Mutating a minibinder against a pili assembly chaperone domain protein

The target is a pili assembly chaperone N-terminal domain-containing protein from Acidobacteriota.

Target sequence: MRKIWGAAAVVLAILAGATVSRAQTVSPVILEYREKAKGSFQITNDTVVPMSVSVEPRSFSVDPEGNPKFRKLDEQIKVRLSSTSFRLGPRQTFTIFYDATAQKLPVWFTIYSTVTGPPNPNGLQLAVELPHTVYLLTKKPFAREAVAVLSANFKTTPAPAVEAEIDSRSPDFARVQLVQLFSGAQKQEYGGFPLFPGQHRLLSLEWQLPGAPQRMVLVFEKFKVEQVITTGSPAPHGDAPSAKISP

Starting minibinder sequence: MRKRFYYLGEEVELEEELLDDLADYLKKRKKYFKFNEEYKVPFKGIIWILKRIGEDKFQIMAVEILD

The two are predicted to dock like this:
Amino acid sequence: MRKIWGAAAVVLAILAGATVSRAQTVSPVILEYREKAKGSFQITNDTVVPMSVSVEPRSFSVDPEGNPKFRKLDEQIKVRLSSTSFRLGPRQTFTIFYDATAQKLPVWFTIYSTVTGPPNPNGLQLAVELPHTVYLLTKKPFAREAVAVLSANFKTTPAPAVEAEIDSRSPDFARVQLVQLFSGAQKQEYGGFPLFPGQHRLLSLEWQLPGAPQRMVLVFEKFKVEQVITTGSPAPHGDAPSAKISP
Amino acid sequence: MRKRFYYLGEEVELEEELLDDLADYLKKRKKYFKFNEEYKVPFKGIIWILKRIGEDKFQIMAVEILD
């Protein structure tokens, strides 16, 4: 009975729980600096079990969907950490201080804290990685004209969503603070994301209000980019069963 | 719909029994995992994205929970 419960209990706990019952957390998750960093982050062990922590910075790139691909820290980035290995006791919080510089800007990297508990009863250890992501930015303002919305289309299959393509045509970094979709007076808001130099970024924004959204707004720190949304399902030629019949 | 969680410490609550079951599953199959390679492992309704980082050590990178 309990062995079947494992997966079901996970699903119910996620749906029912407003609070995350996490073993460990990192705060803050993201910091942005101009030119160089002198900062810190905290790791909290919110369990009764002592943990081992190792800390390592890594560079990354993103694919068009925004998924990170991590690699060894780029040689042009220098990061000094106050600690790289320590024990984190039950219910304890530990602060890691760091300095970071780079030869060329902008750059970005994630300081990973790998948290390892004692072995499970079968002797196998599981580790979890907790990220603290750092951006070292130039002082140059980001030009609105460097943001190009190549397309923004409303689609209803498999579910109502706006699909958009965005280019950054700048050597500089900018953060989209939030995204807004409008249908007349109705508005739906979405979390922001980083827009990396030269990135081609794909968005898929689920629409949960009646009707069709007509306008997308990308909100940056000092400007907005507005785009009219095209209602462009494929022509109604192909989704009928008769469209599957070949000669 | 599938959702991907890249950082387990942010949005996912997992029961200790499920993690023990996963550990048993991985222990019995560890020889099929090359070191430091990312694998998608379907197990108990979850797709586990993980790496083998030691003889008896695995690192959980992310999960996908099927709706």

Every structure and binding outcome described here is computed, not measured.

Problem: The first candidate changes binder Glu13 to Leu. The glutamate, in the first strand, grazes target Val10, Ile14 and Ser21. Does this improve predicted binding, or is it a liability?

Solution: Neither; it's neutral, and the starting design remains the parent sequence. The binder shifts, with Leu13 against target Ala23 and Glu16 forming a salt bridge to target Arg22, for no net benefit.

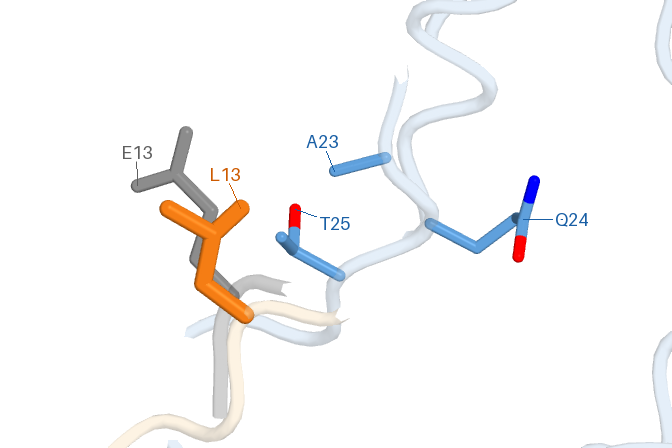
Glu13 to Leu near target Ala23, Gln24 and Thr25 (blue), with the old side chain (gray) overlaid on the new (orange). In every panel, a dashed line is a polar contact in that particular model; the text goes by what most predictions agree on, which may be fewer bonds.

Problem: In the binder's first helix, Ala23 nestles against target Asn120, Leu124 and Leu126, and its backbone hydrogen-bonds to Asn122. Is predicted binding diminished by Ala23 to Gly?

Solution: Yes, diminished, and no reliable pose emerges. Glycine probably gives up useful methyl packing and loosens the helix.

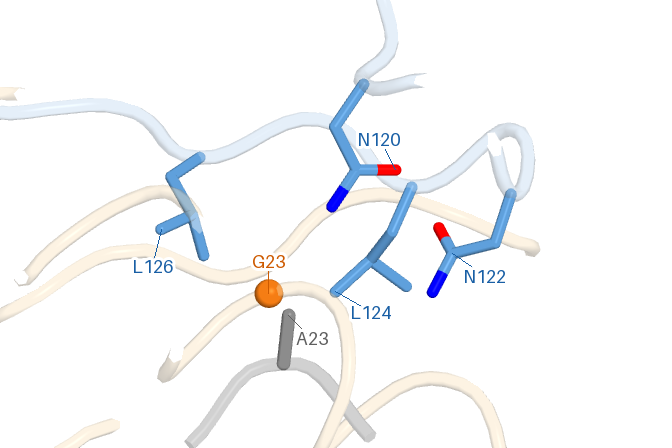
Ala23 to Gly, with target Asn120, Asn122, Leu124 and Leu126.

Problem: Binder Leu14, in the first strand, lightly brushes target Val10 and Arg22. Is Leu14 to Glu likely to gain or lose affinity?

Solution: Likely to lose affinity. The binder's placement becomes uncertain, which such faint contacts do not explain.

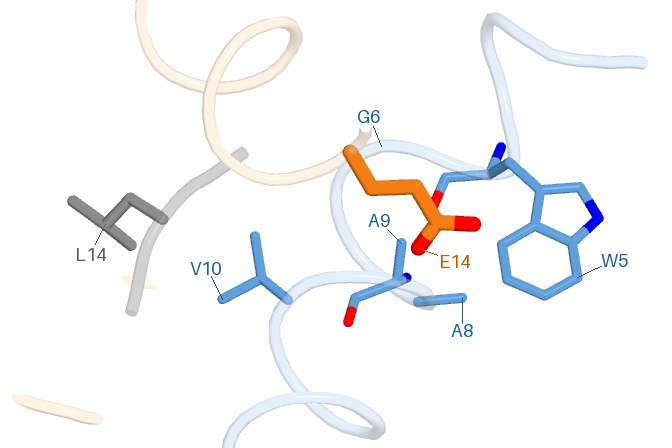
Leu14 to Glu overlaid on the parent pose, with target Trp5, Gly6, Ala8, Ala9 and Val10.

Problem: Gln59, in the binder's fourth strand, lies against target Ala127 and Glu129, hydrogen-bonding to the latter. Does Gln59 to Ser improve binding, or is it a liability?

Solution: It improves predicted binding and enters the parent sequence. Ser59 keeps the hydrogen bond, while the pose shifts and binder Tyr7 leaves target Pro131. A shorter polar side chain may supply that bond with less crowding.

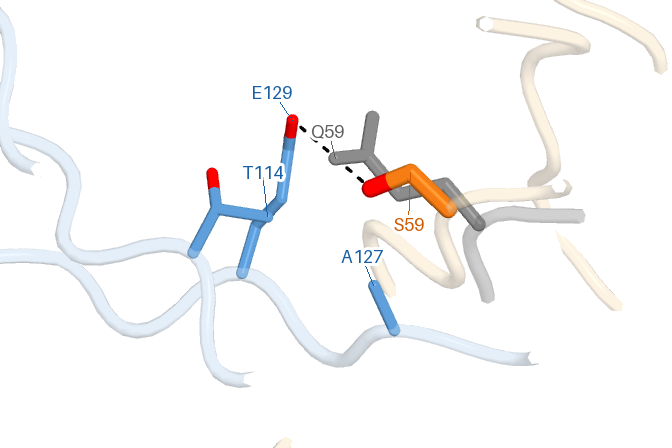
Gln59 to Ser, with target Thr114, Ala127 and Glu129.

Problem: Binder loop residue Tyr7 now rests on target Pro68. Is binding diminished in the Tyr7 to Trp candidate?

Solution: No, it is predicted to be about the same, and tyrosine stays. The binder moves and Trp7 finds no lasting partner, suggesting that the proline contact contributes little in this pose.

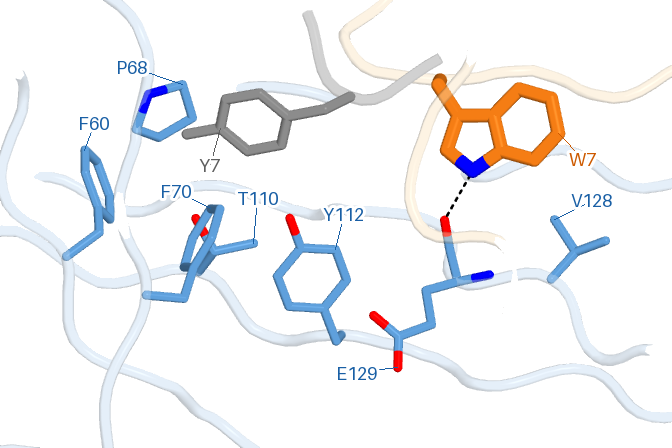
Tyr7 to Trp, with target residues including Phe60, Pro68, Phe70 and Tyr112.

Problem: Lys3, in a binder loop, has no stable contact with the target. Is Lys3 to Arg likely to gain or lose affinity?

Solution: Likely neither; predicted affinity holds, and lysine stays. Arg3 keeps the charge and is equally unengaged, though the pose shifts and binder Asp24 loses its hydrogen bond to target Asn122.

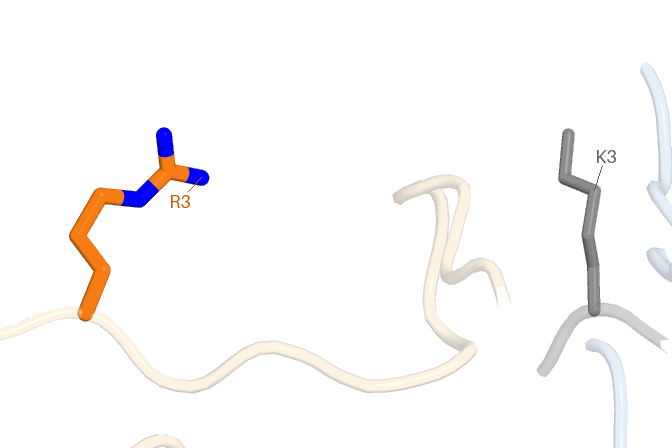
Lys3 to Arg in overlay, with no target residue near enough to draw.

Problem: Does changing the same unengaged Lys3 to Tyr improve binding, or is it a liability?

Solution: It's a predicted liability. Tyr3 also lacks a steady partner, while the shifted binder brings Met61 against target Glu129. These contacts leave the loss unexplained.

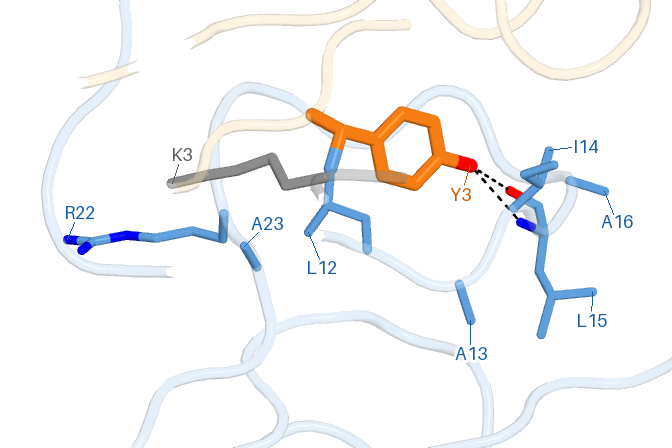
Lys3 to Tyr, with target Leu12 through Ala16, Arg22 and Ala23.

Problem: Binder Ala23 still sits among target Asn120, Asn122, Leu124 and Leu126. Is predicted binding diminished by Ala23 to Val?

Solution: Yes, greatly, and there is no dependable pose. Branched valine is probably too bulky here, and it suits helices less well. Since glycine also loses, alanine's size appears to matter.

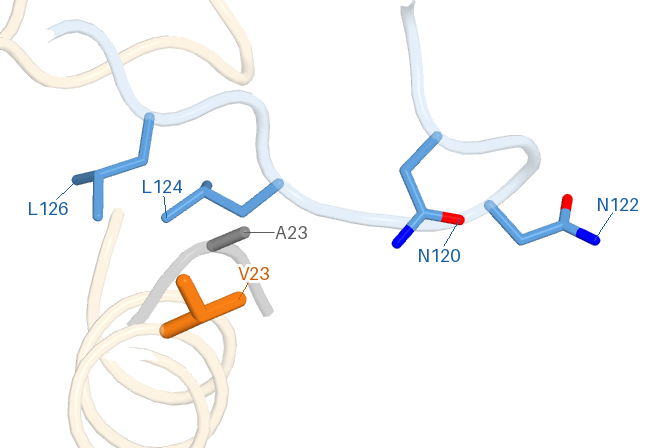
Ala23 to Val, with target Asn120, Asn122, Leu124 and Leu126.

Problem: Binder loop residue Glu55 makes no persistent target contact. Is Glu55 to Asp likely to gain or lose affinity?

Solution: Affinity is expected to hold, and the parent sequence stands. The pose shifts, but Asp55 stays free of the target too, so the acid's length probably matters little.

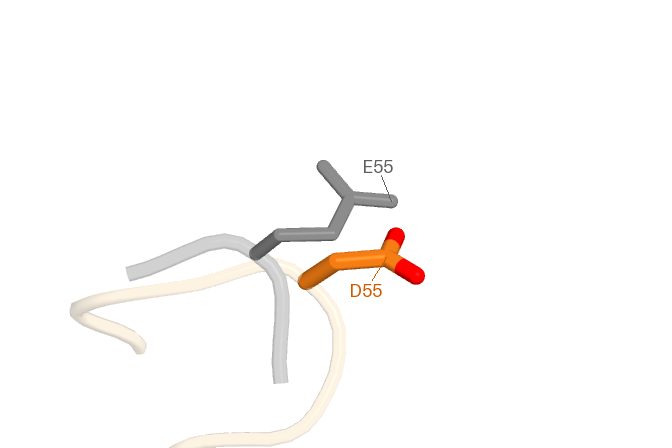
Glu55 to Asp, with no target residue near enough to draw.

Problem: Leu22, in the binder's first helix, just reaches target Leu126. Does Leu22 to Arg improve binding, or is it a liability?

Solution: It's a severe predicted liability, leaving the binder without a convincing placement. A charge may be poorly tolerated beside the target's leucine, or may disturb the binder's own packing.

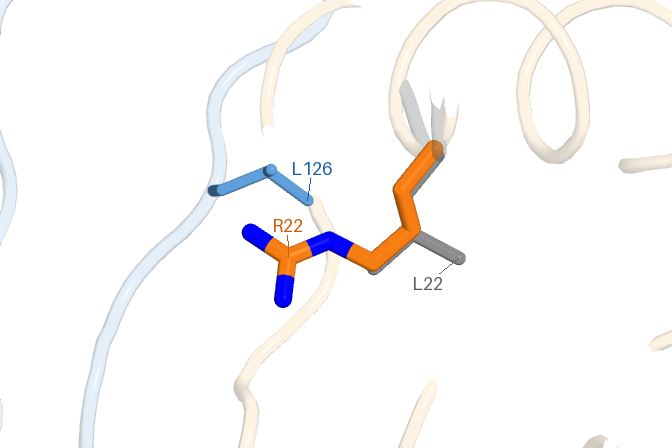
Leu22 to Arg overlaid on the parent pose, with target Leu126.

Problem: The binder's terminal Asp67 lies near target Glu206, another negative charge. Is predicted binding diminished by Asp67 to Leu?

Solution: Yes, diminished. The pose changes and Leu67 only skims Glu206. Removing repulsion might be expected to help, but an exposed hydrophobic side chain may cost more than it saves.

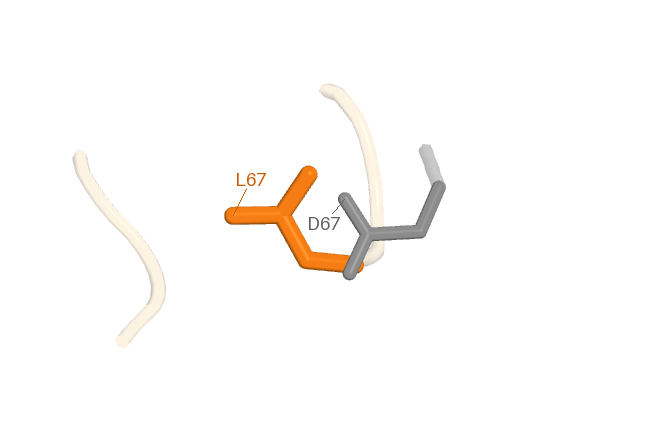
Asp67 to Leu in overlay, with no target residue near enough to draw.

Problem: Binder loop residue Glu10 has no regular partner on the target. Is Glu10 to Phe likely to gain or lose affinity?

Solution: Likely neither, by prediction, so glutamate stays. The binder shifts, yet the new ring finds no steady contact either.

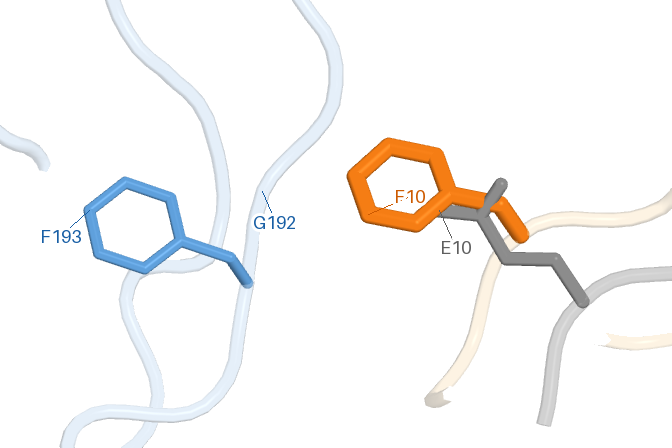
Glu10 to Phe in overlay, with target Gly192 and Phe193.

Problem: Leu8, in the same binder loop, also lacks a lasting target contact. Does Leu8 to Asp improve binding, or is it a liability?

Solution: It greatly improves predicted binding and joins the parent sequence. In a new pose, Asp8 forms a salt bridge with target Arg175, hydrogen-bonds to Tyr135 and packs against Ile30 and Pro194. Binder Tyr7 now meets target Phe60 and Val62 and hydrogen-bonds to the Gly66 backbone. The charge pair probably anchors the loop, helping the neighboring ring settle.

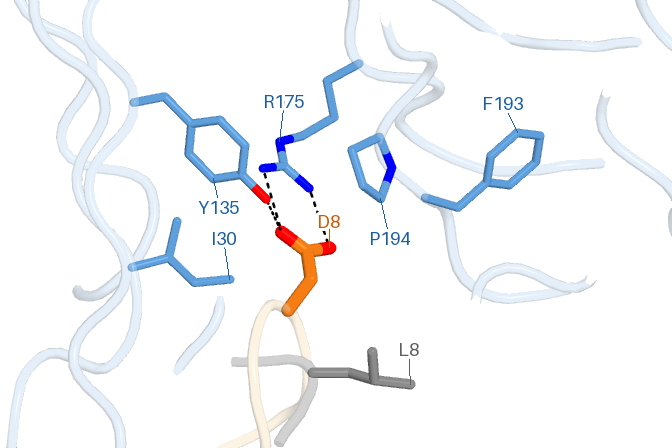
Leu8 to Asp in overlay, with target Ile30, Tyr135, Arg175, Phe193 and Pro194.

Problem: Ala62, in the binder's fourth strand, does not consistently touch the target. Is predicted binding diminished by Ala62 to Pro?

Solution: No; it is greatly enhanced, and the mutation is kept. Pro62 merely grazes target Glu129, but the pose adjusts. Binder Met1 meets target Glu206, and binder Arg2 hydrogen-bonds to the backbone of target Gly191 and Gly192. Binder Arg4, Tyr6 and Tyr7 give up contacts with target Asn67, Pro68 and Phe196, respectively. Proline restricts the backbone, so it may act indirectly by favoring this arrangement.

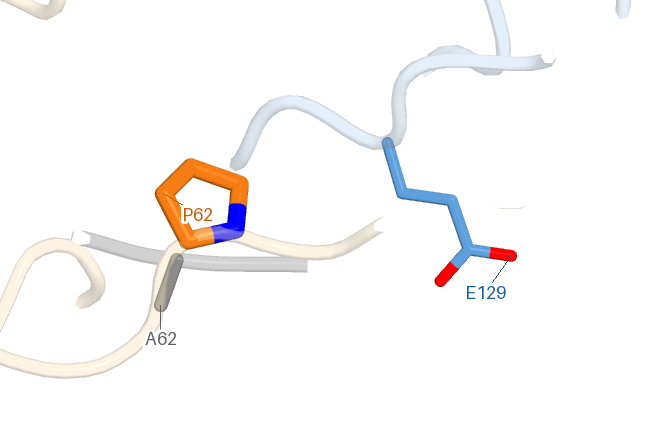
Ala62 to Pro, with target Glu129.

Problem: Binder loop residue Asp56 leans on target Leu124 and pairs backbone to backbone with Gln125. Is Asp56 to Phe likely to gain or lose affinity?

Solution: It is expected to lose affinity. Phe56 keeps the backbone bond but not the Leu124 packing. Binder Lys40 gains a hydrogen bond to target Asn67, while the new Met1 and Arg2 contacts vanish. Aspartate may support the loop's shape better than a bulky ring does.

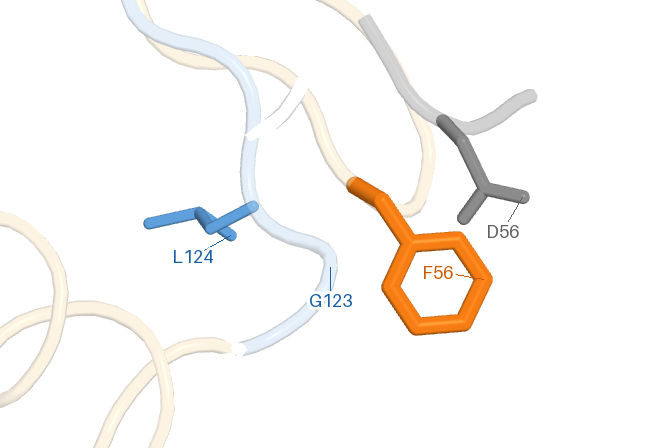
Asp56 to Phe, with target Gly123 and Leu124.

Problem: Binder Asp8 sits against target Ile30 and Pro194 and pairs with Arg175. Does Asp8 to Glu improve binding, or is it a liability?

Solution: It's a predicted liability. Glu8 switches to target Phe193 and a salt bridge with Arg201. Binder Tyr6 reaches target Pro131 and binder Lys40 bonds to target Asn67, but the binder's Met1 and Arg2 lose their hold on target Glu206, Gly191 and Gly192. The extra methylene seems to carry the charge past its better site.

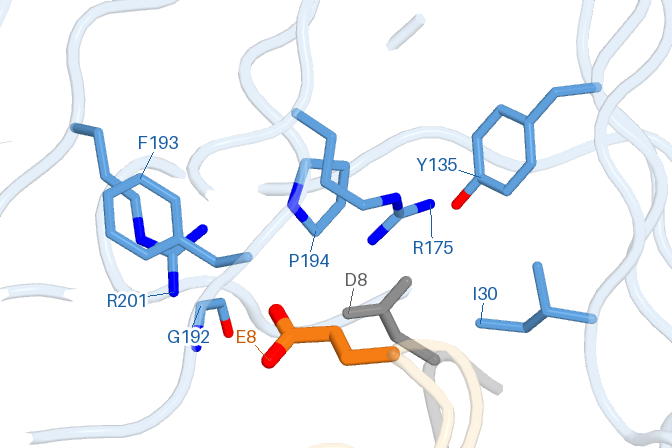
Asp8 to Glu, with target residues including Ile30, Arg175, Phe193, Pro194 and Arg201.

The best design combines Gln59 to Ser, Leu8 to Asp and Ala62 to Pro. Its interface is confidently modelled, and it is predicted to bind far better than the start.

Final sequence: MRKRFYYDGEEVELEEELLDDLADYLKKRKKYFKFNEEYKVPFKGIIWILKRIGEDKFSIMPVEILD

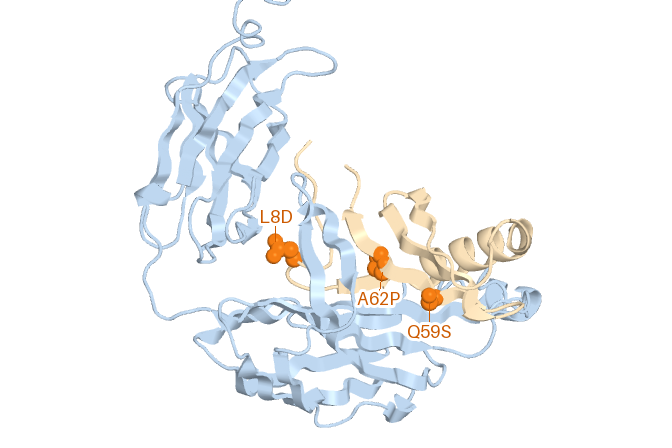
The final complex, with the target pale blue, the binder pale orange and the mutated side chains as orange spheres.

The predictions favor a binder that pairs its backbone with the target's strands. Binder Asp56, Phe58 and Ile60 run along target Gln125, Ala127 and Glu129, while binder Glu10, Val12 and Leu14 pair with the target stretch from Ala23 to Val29. Hydrophobic binder residues Leu19, Ala23, Leu26, Phe58 and Ile60 cover target Leu124, Leu126 and Val128.

Among side chains, the predictions favor a short acid at binder position 8 facing target Arg175, alanine at 23, a small hydrogen-bonding residue at 59 and proline at 62. They favor keeping leucine at 14 and 22 and aspartate at 56 and 67. They disfavor charging those leucines, replacing those aspartates with hydrophobic residues, shrinking or enlarging Ala23, placing tyrosine at 3, and lengthening the acid at 8.